User: The target is thioredoxin TrxA from Mycobacterium: MATEDLTAANFKQTVHGNDSVLVYVWAPLCAPCDVFAPTYEGSSDKHPDIVHGKVNFETEQELVSAAAVKHLPTLMAFKKGKLVLKQAGIANPAVMDDLVRHLREYRIEPAVAQKACSSPRLRSPQARPEQTRPAAALWLTWLPKT

The starting binder is a 68-residue minibinder: DNELAKYYEKNRDDYVKYYLRYFKKGVSKERIEQGIELRIDFYKDKPVISKFYKNVLRDFRREARLLQ

The predicted pose of the binder on its target:
């Protein structure tokens, strides 16, 4: 299995110990989660250099609450231990590949990136602006469907 | 406006159908209800979302009874 189960016991070590980590918050008996799961597993096979974690909503209440997850499924991305993306809904494989690419290229300096993000000139991304901006359009707040 | 609430109302039947599919596959009614109730409680600070799941629970219970 290319994806990893994350729990309160291993979450911090996984996120802090790896350069790039994806975290998928899911639940049993969740139809949009069932639809998205193959895409997420496929991404883990295609991009084995990036940790693809899963957090079970029902058994990891503390983690889910601390992450302020509002919808299922929700995808989070961490770069060097810092949360850089949290997005509800489902993504197709092309959107997942694009997210992975942006995560690989994402530049973050803890202090500098935080100051830049708090600036009204948010158009000054943490790294040089990238031309393909599906991430900016990726507030895929799709409600579960199908 | 109330566009969000209207969107949830439009999708309620689809959610109920998904839960009924699990029921038809042999997942117990009580297990499905537990899953929905956990969502209602988790979203208690989001009234539009928690109300949606309350309506899904009500409709699921009604439809599940009609199946058996």
């Amino acid at each position: 299995m290319a994806t990893e189960d994350l729990t309160a016991a291993n979450f911090k070590q996984t996120v802090h110990g790896n350069d790039s980590v994806l975290v998928y918050v899911w639940a049993p008996l969740c139809a949009p989660c069932d639809v998205f799961a193959p895409t997420y597993e496929g991404s883990s096979d295609k991009h084995p250099d990036i940790v693809h974690g899963k957090v079970n909503f029902e058994t990891e209440q503390e983690l889910v609450s601390a992450a302020a997850v509002k919808h299922l499924p929700t995808l989070m991305a961490f770069k060097k231990g810092k949360l850089v993306l949290k997005q509800a809904g489902i993504a197709n494989p092309a959107v997942m590949d694009d997210l992975v690419r942006h995560l690989r290229e994402y530049r973050i300096e803890p202090a500098v990136a935080q100051k830049a993000c708090s600036s009204p000139r948010l158009r000054s991304p943490q790294a040089r602006p990238e031309q393909t901006r599906p991430a900016a359009a990726l507030w895929l707040t799709w409600l579960p469907k199908t | 406006d109330n566009e969000l609430a209207k969107y949830y109302e439009k999708n309620r039947d689809d959610y109920v159908k998904y839960y009924l599919r699990y029921f038809k596959k042999g997942v117990s009614k009580e297990r499905i209800e537990q899953g929905i109730e956990l969502r209602i409680d988790f979203y208690k600070d989001k009234p539009v979302i928690s109300k949606f799941y309350k309506n899904v629970l009500r409709d699921f219970r009604r439809e599940a009874r009609l199946l058996q």

Where do they meet?

Reply: The site spans the target's stretch from Ala27 to Asp34, its Phe57 and Glu58, a helical face bearing Gln61, Val64 and Ser65, and a loop from Val69 to Leu72. The binder mainly uses its first two helices. Every structure and binding effect here is computed, not measured.

User: Binder Arg39, in helix 2, only grazes the target, around Pro28, Leu29 and Phe57. I'm curious whether R39N leaves the target bound more firmly than the starting design does.

Reply: No, less firmly, by prediction. The design has no reliable pose. Asparagine may be too short to reach that surface.

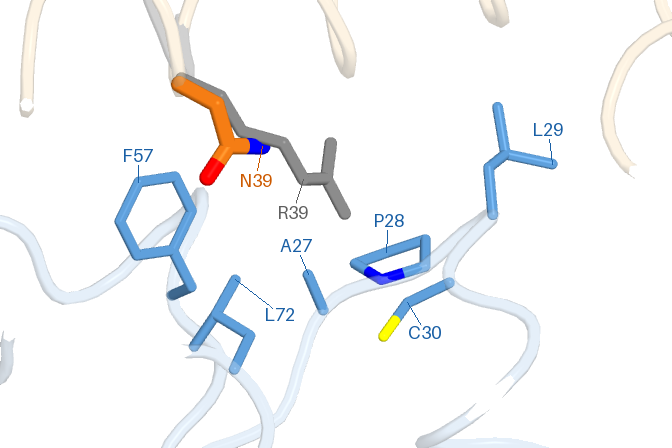
R39N overlaid on the starting pose near target Pro28, Leu29 and Phe57, with the old side chain gray, the new one orange and target residues blue. Each close-up shows one of several predicted models, with close polar atoms joined by dashes; the text counts only contacts that most of the models share.

User: In helix 1, Asn11 has no steady contact, while Tyr22 rests on target Leu29 and hydrogen-bonds to Asp34 and the Cys30 backbone. Would you expect N11L with Y22R to help engagement?

Reply: No, they should hinder it. The model cannot place this design confidently. Losing the tyrosine's contacts could matter, but either mutation may be responsible.

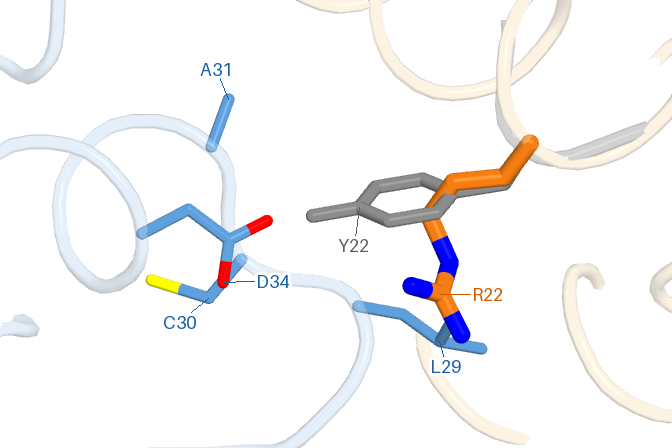
Y22R overlaid on the starting pose near target Leu29, Cys30 and Asp34.

User: In helix 2, Arg31 lies against target Leu29 and forms a salt bridge with Glu58, which binder Leu38 also touches. Is R31H with L38N worth pursuing?

Reply: No, it is predicted to bind worse, with no dependable pose. Histidine is shorter and mostly uncharged, and asparagine is polar, so the salt bridge, the packing or both may suffer.

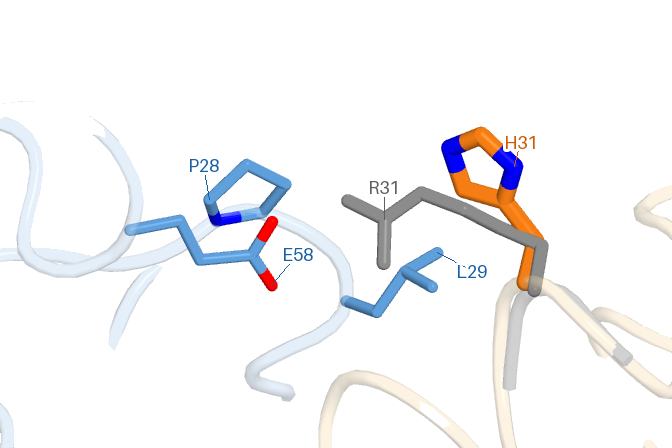
R31H overlaid on the starting pose near target Leu29 and Glu58.

User: Tyr19 in helix 1 brushes target Leu29, and Gly35 in helix 2 brushes Glu58. Is the design with Y19F and G35A predicted to bind more strongly?

Reply: Yes, much more strongly, and it becomes the current lead. The pose shifts, both new side chains pack against target Leu29, and binder Leu38 reaches target Phe57. Together they probably give Leu29 a snugger nonpolar cradle, and alanine also favors a helix more than glycine does.

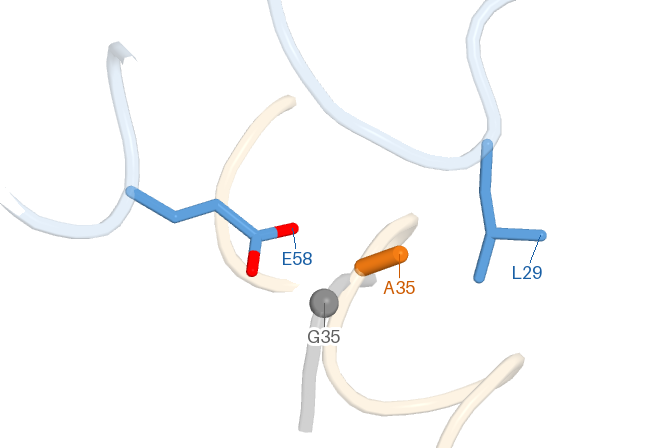
G35A beside target Leu29 and Glu58.

User: Helix 1's Tyr18 now lies along target Leu29 to Ala31 and Asp34, hydrogen-bonding to Asp34 and the Cys30 backbone. Arg31 still meets Leu29 and Glu58. Estimate whether Y18W with R31E improves, impairs or maintains binding.

Reply: It likely impairs binding severely, and no convincing pose emerges. Glutamate could repel target Glu58, and tryptophan lacks the tyrosine hydroxyl; their effects cannot be separated.

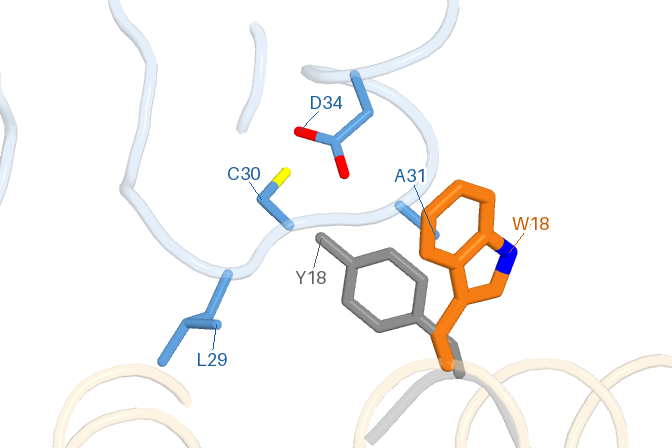
Y18W overlaid on the lead's pose near target Leu29, Cys30, Ala31 and Asp34.

User: Leu38 touches target Phe57 and Glu58. Arg39 now touches Cys30 and hydrogen-bonds to the target backbone at Pro28 and Leu29. Is binding diminished with L38I and R39W?

Reply: Yes, greatly, in the prediction. Ile38 keeps the same partners, while Trp39 packs on target Phe57 and Leu72 without the backbone bonds. The pose shifts, and binder Phe42 leaves target His71 and Leu72. Those hydrogen bonds may be the costly loss, though both mutations could contribute.

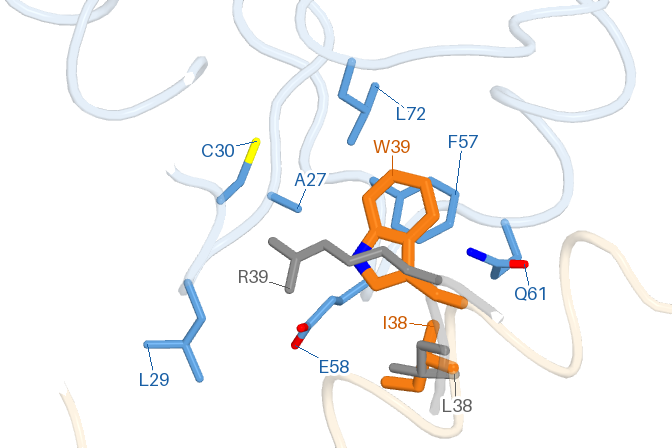
R39W and L38I near target Leu29, Phe57, Glu58 and Leu72.

User: Phe42, in helix 2, nestles among target Phe57, Val64 and the Val69 to Leu72 loop. Does F42L hold the target more firmly than the current lead does?

Reply: No, far less firmly, the model suggests, and the pose becomes uncertain. Leucine is also hydrophobic, so this hollow probably needs the size and flat face of a ring.

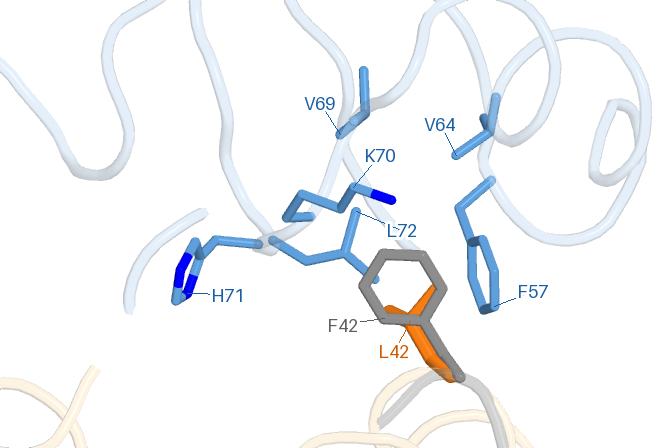
F42L overlaid on the lead's pose near target Phe57, Val64 and Leu72.

User: Loop residue Lys46 touches target Lys70 and His71, while Leu66 in helix 3 has no lasting contact. Would you expect K46D with L66K to help?

Reply: Yes, they should help, and this design becomes the current lead. Asp46 forms a salt bridge with target Lys70, while Lys66 makes no steady contact. The pose shifts: binder Arg39 gains target Phe57, and Tyr18 loses Leu29 and Cys30. Turning like charges into opposite ones is a plausible reason, though Lys66 may contribute indirectly.

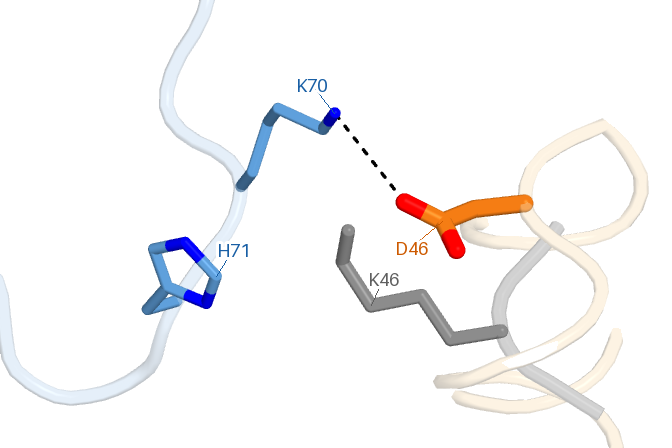
K46D beside target Lys70 and His71.

User: Tyr7 in helix 1 skims target Leu143. Tyr43 in helix 2 packs against Lys70 and hydrogen-bonds to its backbone. Is Y7F with Y43R worth pursuing?

Reply: No, modelled binding is much worse. Phe7 touches target Leu140 and Arg43 keeps the Lys70 contacts, but binder Arg39 loses target Pro28 and Phe57, and Phe42 loses Gln61. A positive charge beside Lys70 may unsettle helix 2, though Y7F could share the blame.

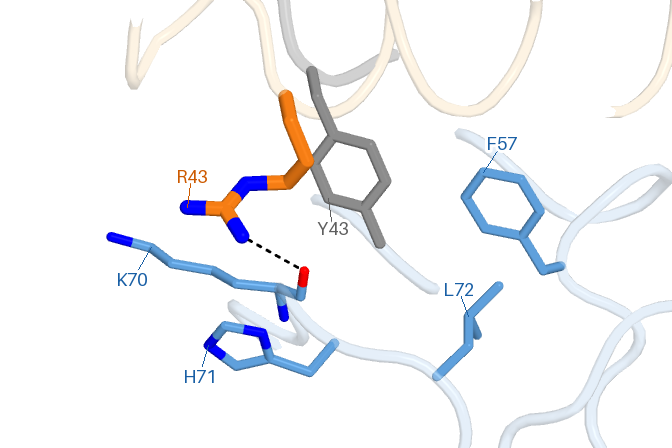
Y43R near target Phe57, Lys70 and Leu72.

User: Tyr18 now rests on target Ala31, and Phe42 on Phe57, Gln61, Val64 and Ser65. Is the design with Y18G and F42W predicted to bind more strongly?

Reply: No, it appears to bind more weakly. Gly18 hardly reaches target Ala31, and Trp42 finds no new partners. Glycine may cost packing and helix stability, or tryptophan may fit less well.

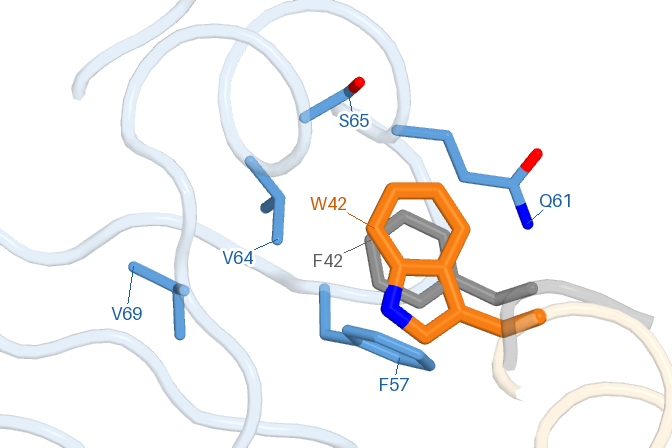
F42W near target Phe57, Gln61, Val64 and Ser65.

User: At those same positions, estimate the effect of Y18Q with F42Y.

Reply: It likely maintains binding, so the current lead stays. Gln18 still touches target Ala31, and Tyr42 keeps its packing while adding hydrogen bonds to the Val64 and Val69 backbone. Binder Leu38 gains a backbone bond to target Gln61, but Phe19 loses Leu29 and Arg39 loses Pro28. The gains and losses may cancel.

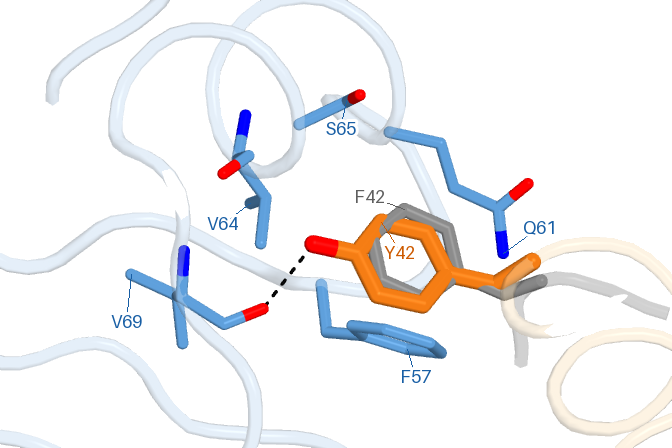
F42Y near target Phe57, Val64 and Val69.

User: Tyr43 still packs on target Lys70 and bonds to its backbone. Is binding diminished with Y43W?

Reply: No, it is predicted to be enhanced, making this the current lead. Trp43 packs against target Phe57, Val69, Lys70 and Leu72 and hydrogen-bonds to the Val69 backbone, while binder Arg39 gains Leu72. The larger ring probably covers more of this hydrophobic patch while still offering a hydrogen bond donor.

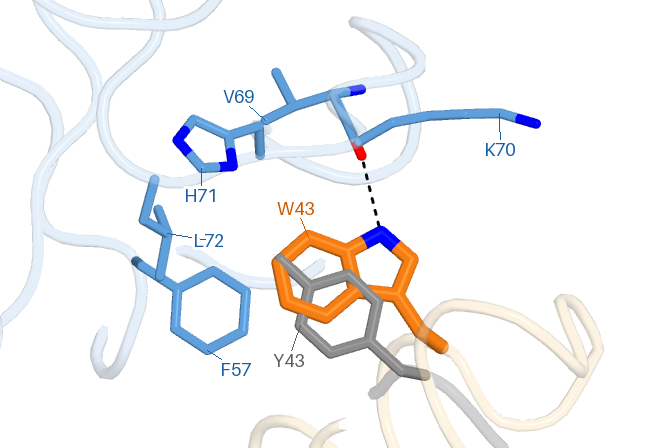
Y43W near target Phe57, Val69, Lys70 and Leu72.

User: Arg39 now bonds to the target's Pro28 and Leu29 backbone and lies on Phe57 and Leu72. I'm curious whether R39Y gives a firmer hold.

Reply: No, the computed hold is far weaker. Tyr39 packs on target Ala27, Phe57 and Leu72 but makes neither backbone bond, and binder Phe19 and Ala35 both lose Leu29. With asparagine and tryptophan also in poorer designs, the position seems to need arginine's combination of reach and hydrogen bond donors.

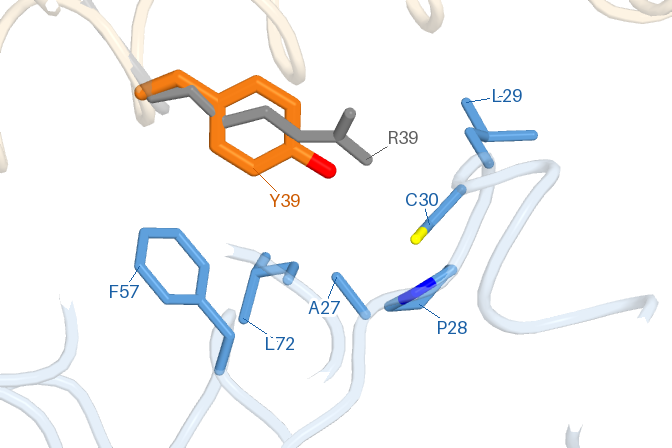
R39Y near target Ala27, Pro28, Leu29, Phe57 and Leu72.

User: Phe42 sits against target Phe57, Gln61, Val64 and Ser65, and Ile49 in helix 3 touches Lys70. Would you expect F42L with I49R to help?

Reply: No, they should hinder engagement badly, and the model settles on no clear pose. F42L alone was very damaging earlier and could account for this, so the effect of arginine beside target Lys70 remains unknown.

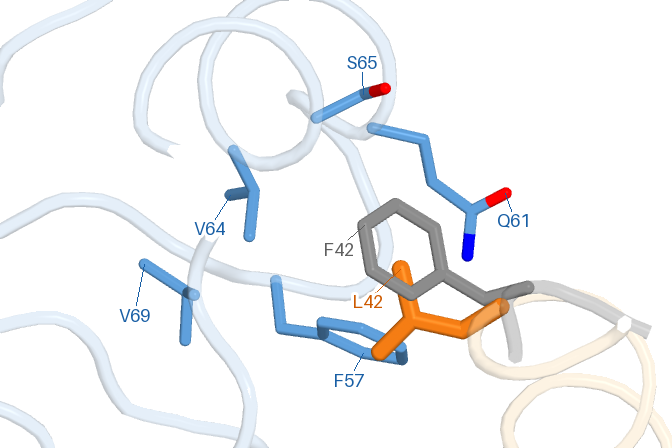
F42L overlaid on the lead's pose near target Phe57, Gln61, Val64 and Ser65.

User: Asp46 pairs with target Lys70. Is D46Y worth pursuing?

Reply: No, it is expected to bind far worse and has no trustworthy pose. Tyrosine cannot form the salt bridge. Earlier designs with lysine here still docked, so the bulky ring may also disturb the binder's loop.

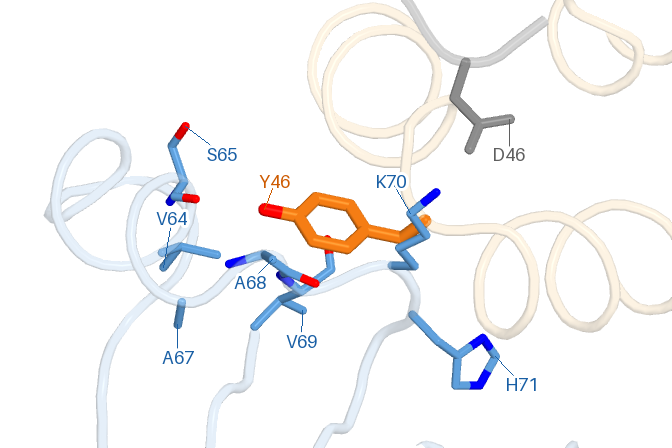
D46Y overlaid on the lead's pose near target Val69, Lys70 and His71.

User: Ile49 leans on target Lys70. Is I49V predicted to bind more strongly?

Reply: No, it appears comparable and is not carried forward. Val49 only grazes target Lys70, while binder Tyr8 picks up His71. The contact from position 49 seems to matter little.

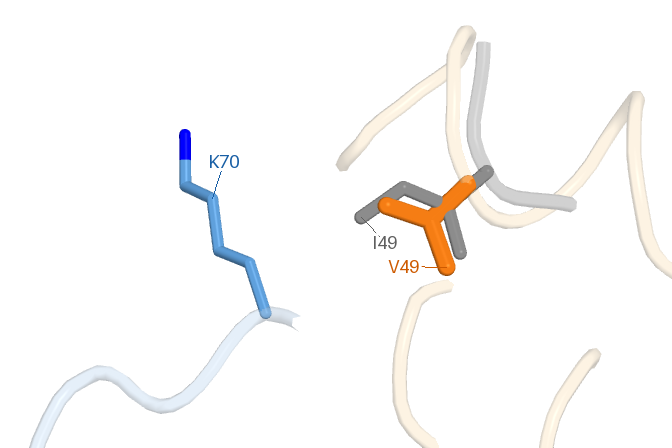
I49V beside target Lys70.

User: Tyr22 rests on target Leu29 and hydrogen-bonds to Asp34 and the backbone of Cys30 and Ala31. What is your estimate for Y22K?

Reply: It likely maintains binding, leaving the current lead in place. Lys22 keeps target Leu29 and forms a salt bridge with Asp34, while binder Tyr18 regains Leu29 and Cys30, including a backbone bond. These may offset the lost bonds. Positive charge here therefore seems an unlikely explanation for the earlier result with Y22R.

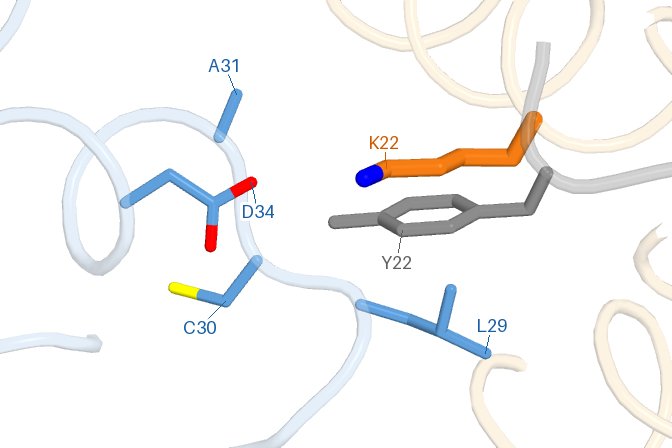
Y22K near target Leu29, Cys30, Ala31 and Asp34.

User: Arg31 still covers target Leu29 and pairs with Glu58. Is binding diminished with R31A?

Reply: Yes, sharply, according to the model, which finds no reliable pose. Alanine can supply neither the long stem nor the charge. This suggests that losing arginine also hurt the designs with R31H and R31E.

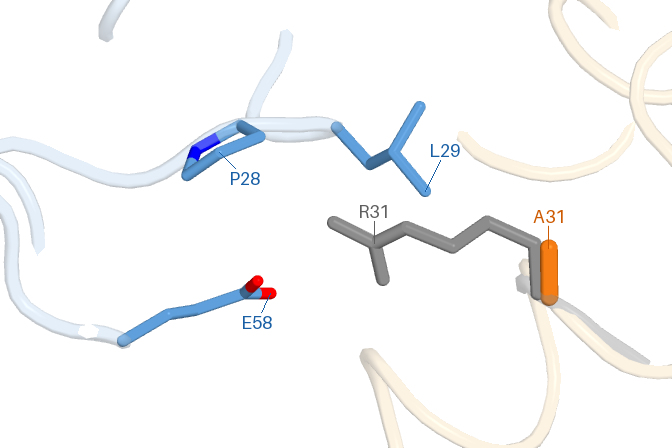
R31A overlaid on the lead's pose near target Leu29 and Glu58.

User: Phe19 packs against target Leu29, and Leu38 against Glu58. Does F19N with L38Y bind more firmly than the current lead?

Reply: No, it is predicted to bind much less firmly. The pose shifts, and Asn19 scarcely touches target Leu29. Tyr38 packs on Phe57, Glu58 and Gln61 and hydrogen-bonds to Gln61. Opening the nonpolar cradle around Leu29 may outweigh those gains, or the larger residue at 38 may displace the binder.

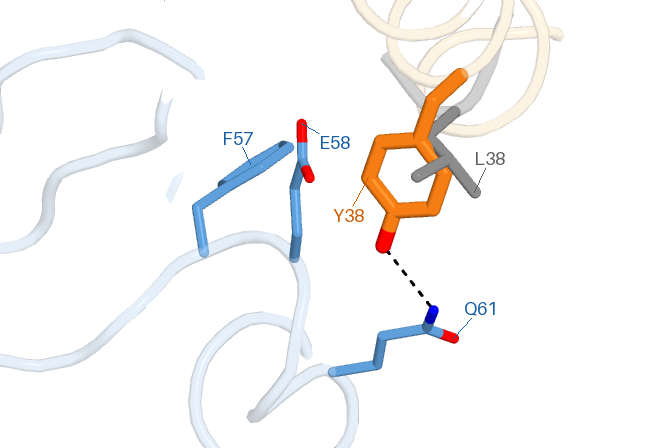
L38Y near target Phe57, Glu58 and Gln61.

User: Which design is best overall?

Reply: The one carrying Y19F, G35A, Y43W, K46D and L66K. It is predicted to bind far better than the start, with a confidently modelled interface: DNELAKYYEKNRDDYVKYFLRYFKKGVSKERIEQAIELRIDFWKDDPVISKFYKNVLRDFRREARKLQ

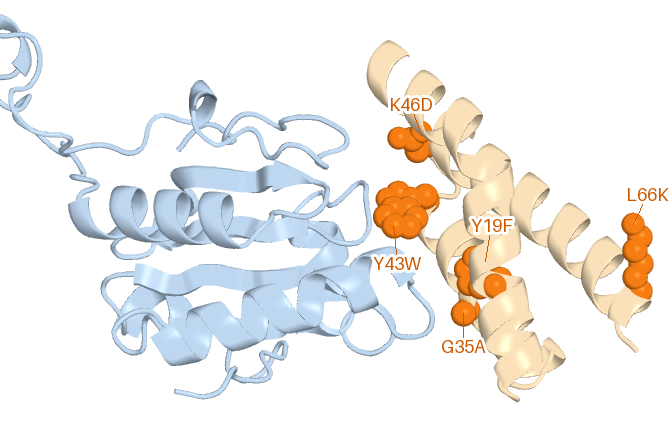
The final complex, with the target pale blue, the binder pale orange and side chains that differ from the start as orange spheres.

User: What does this target want from a binder?

Reply: The predictions favor nonpolar packing around target Leu29, supplied by binder Phe19 and Ala35 together. They favor arginine at binder position 31, covering Leu29 and pairing with Glu58, and at 39, bonding to the Pro28 and Leu29 backbone.

Around target Phe57, Val64 and Leu72, they favor aromatic rings: phenylalanine or perhaps tyrosine at binder position 42, and tryptophan at 43. Aspartate at 46 suits target Lys70. Position 22 accepts tyrosine or lysine facing target Asp34, and 49 accepts isoleucine or valine.

They argue against replacing either arginine, shrinking 42 to leucine or putting tyrosine at 46. Less certainly, since these mutations came in pairs, they also discourage asparagine at 19 and a positive charge beside target Lys70.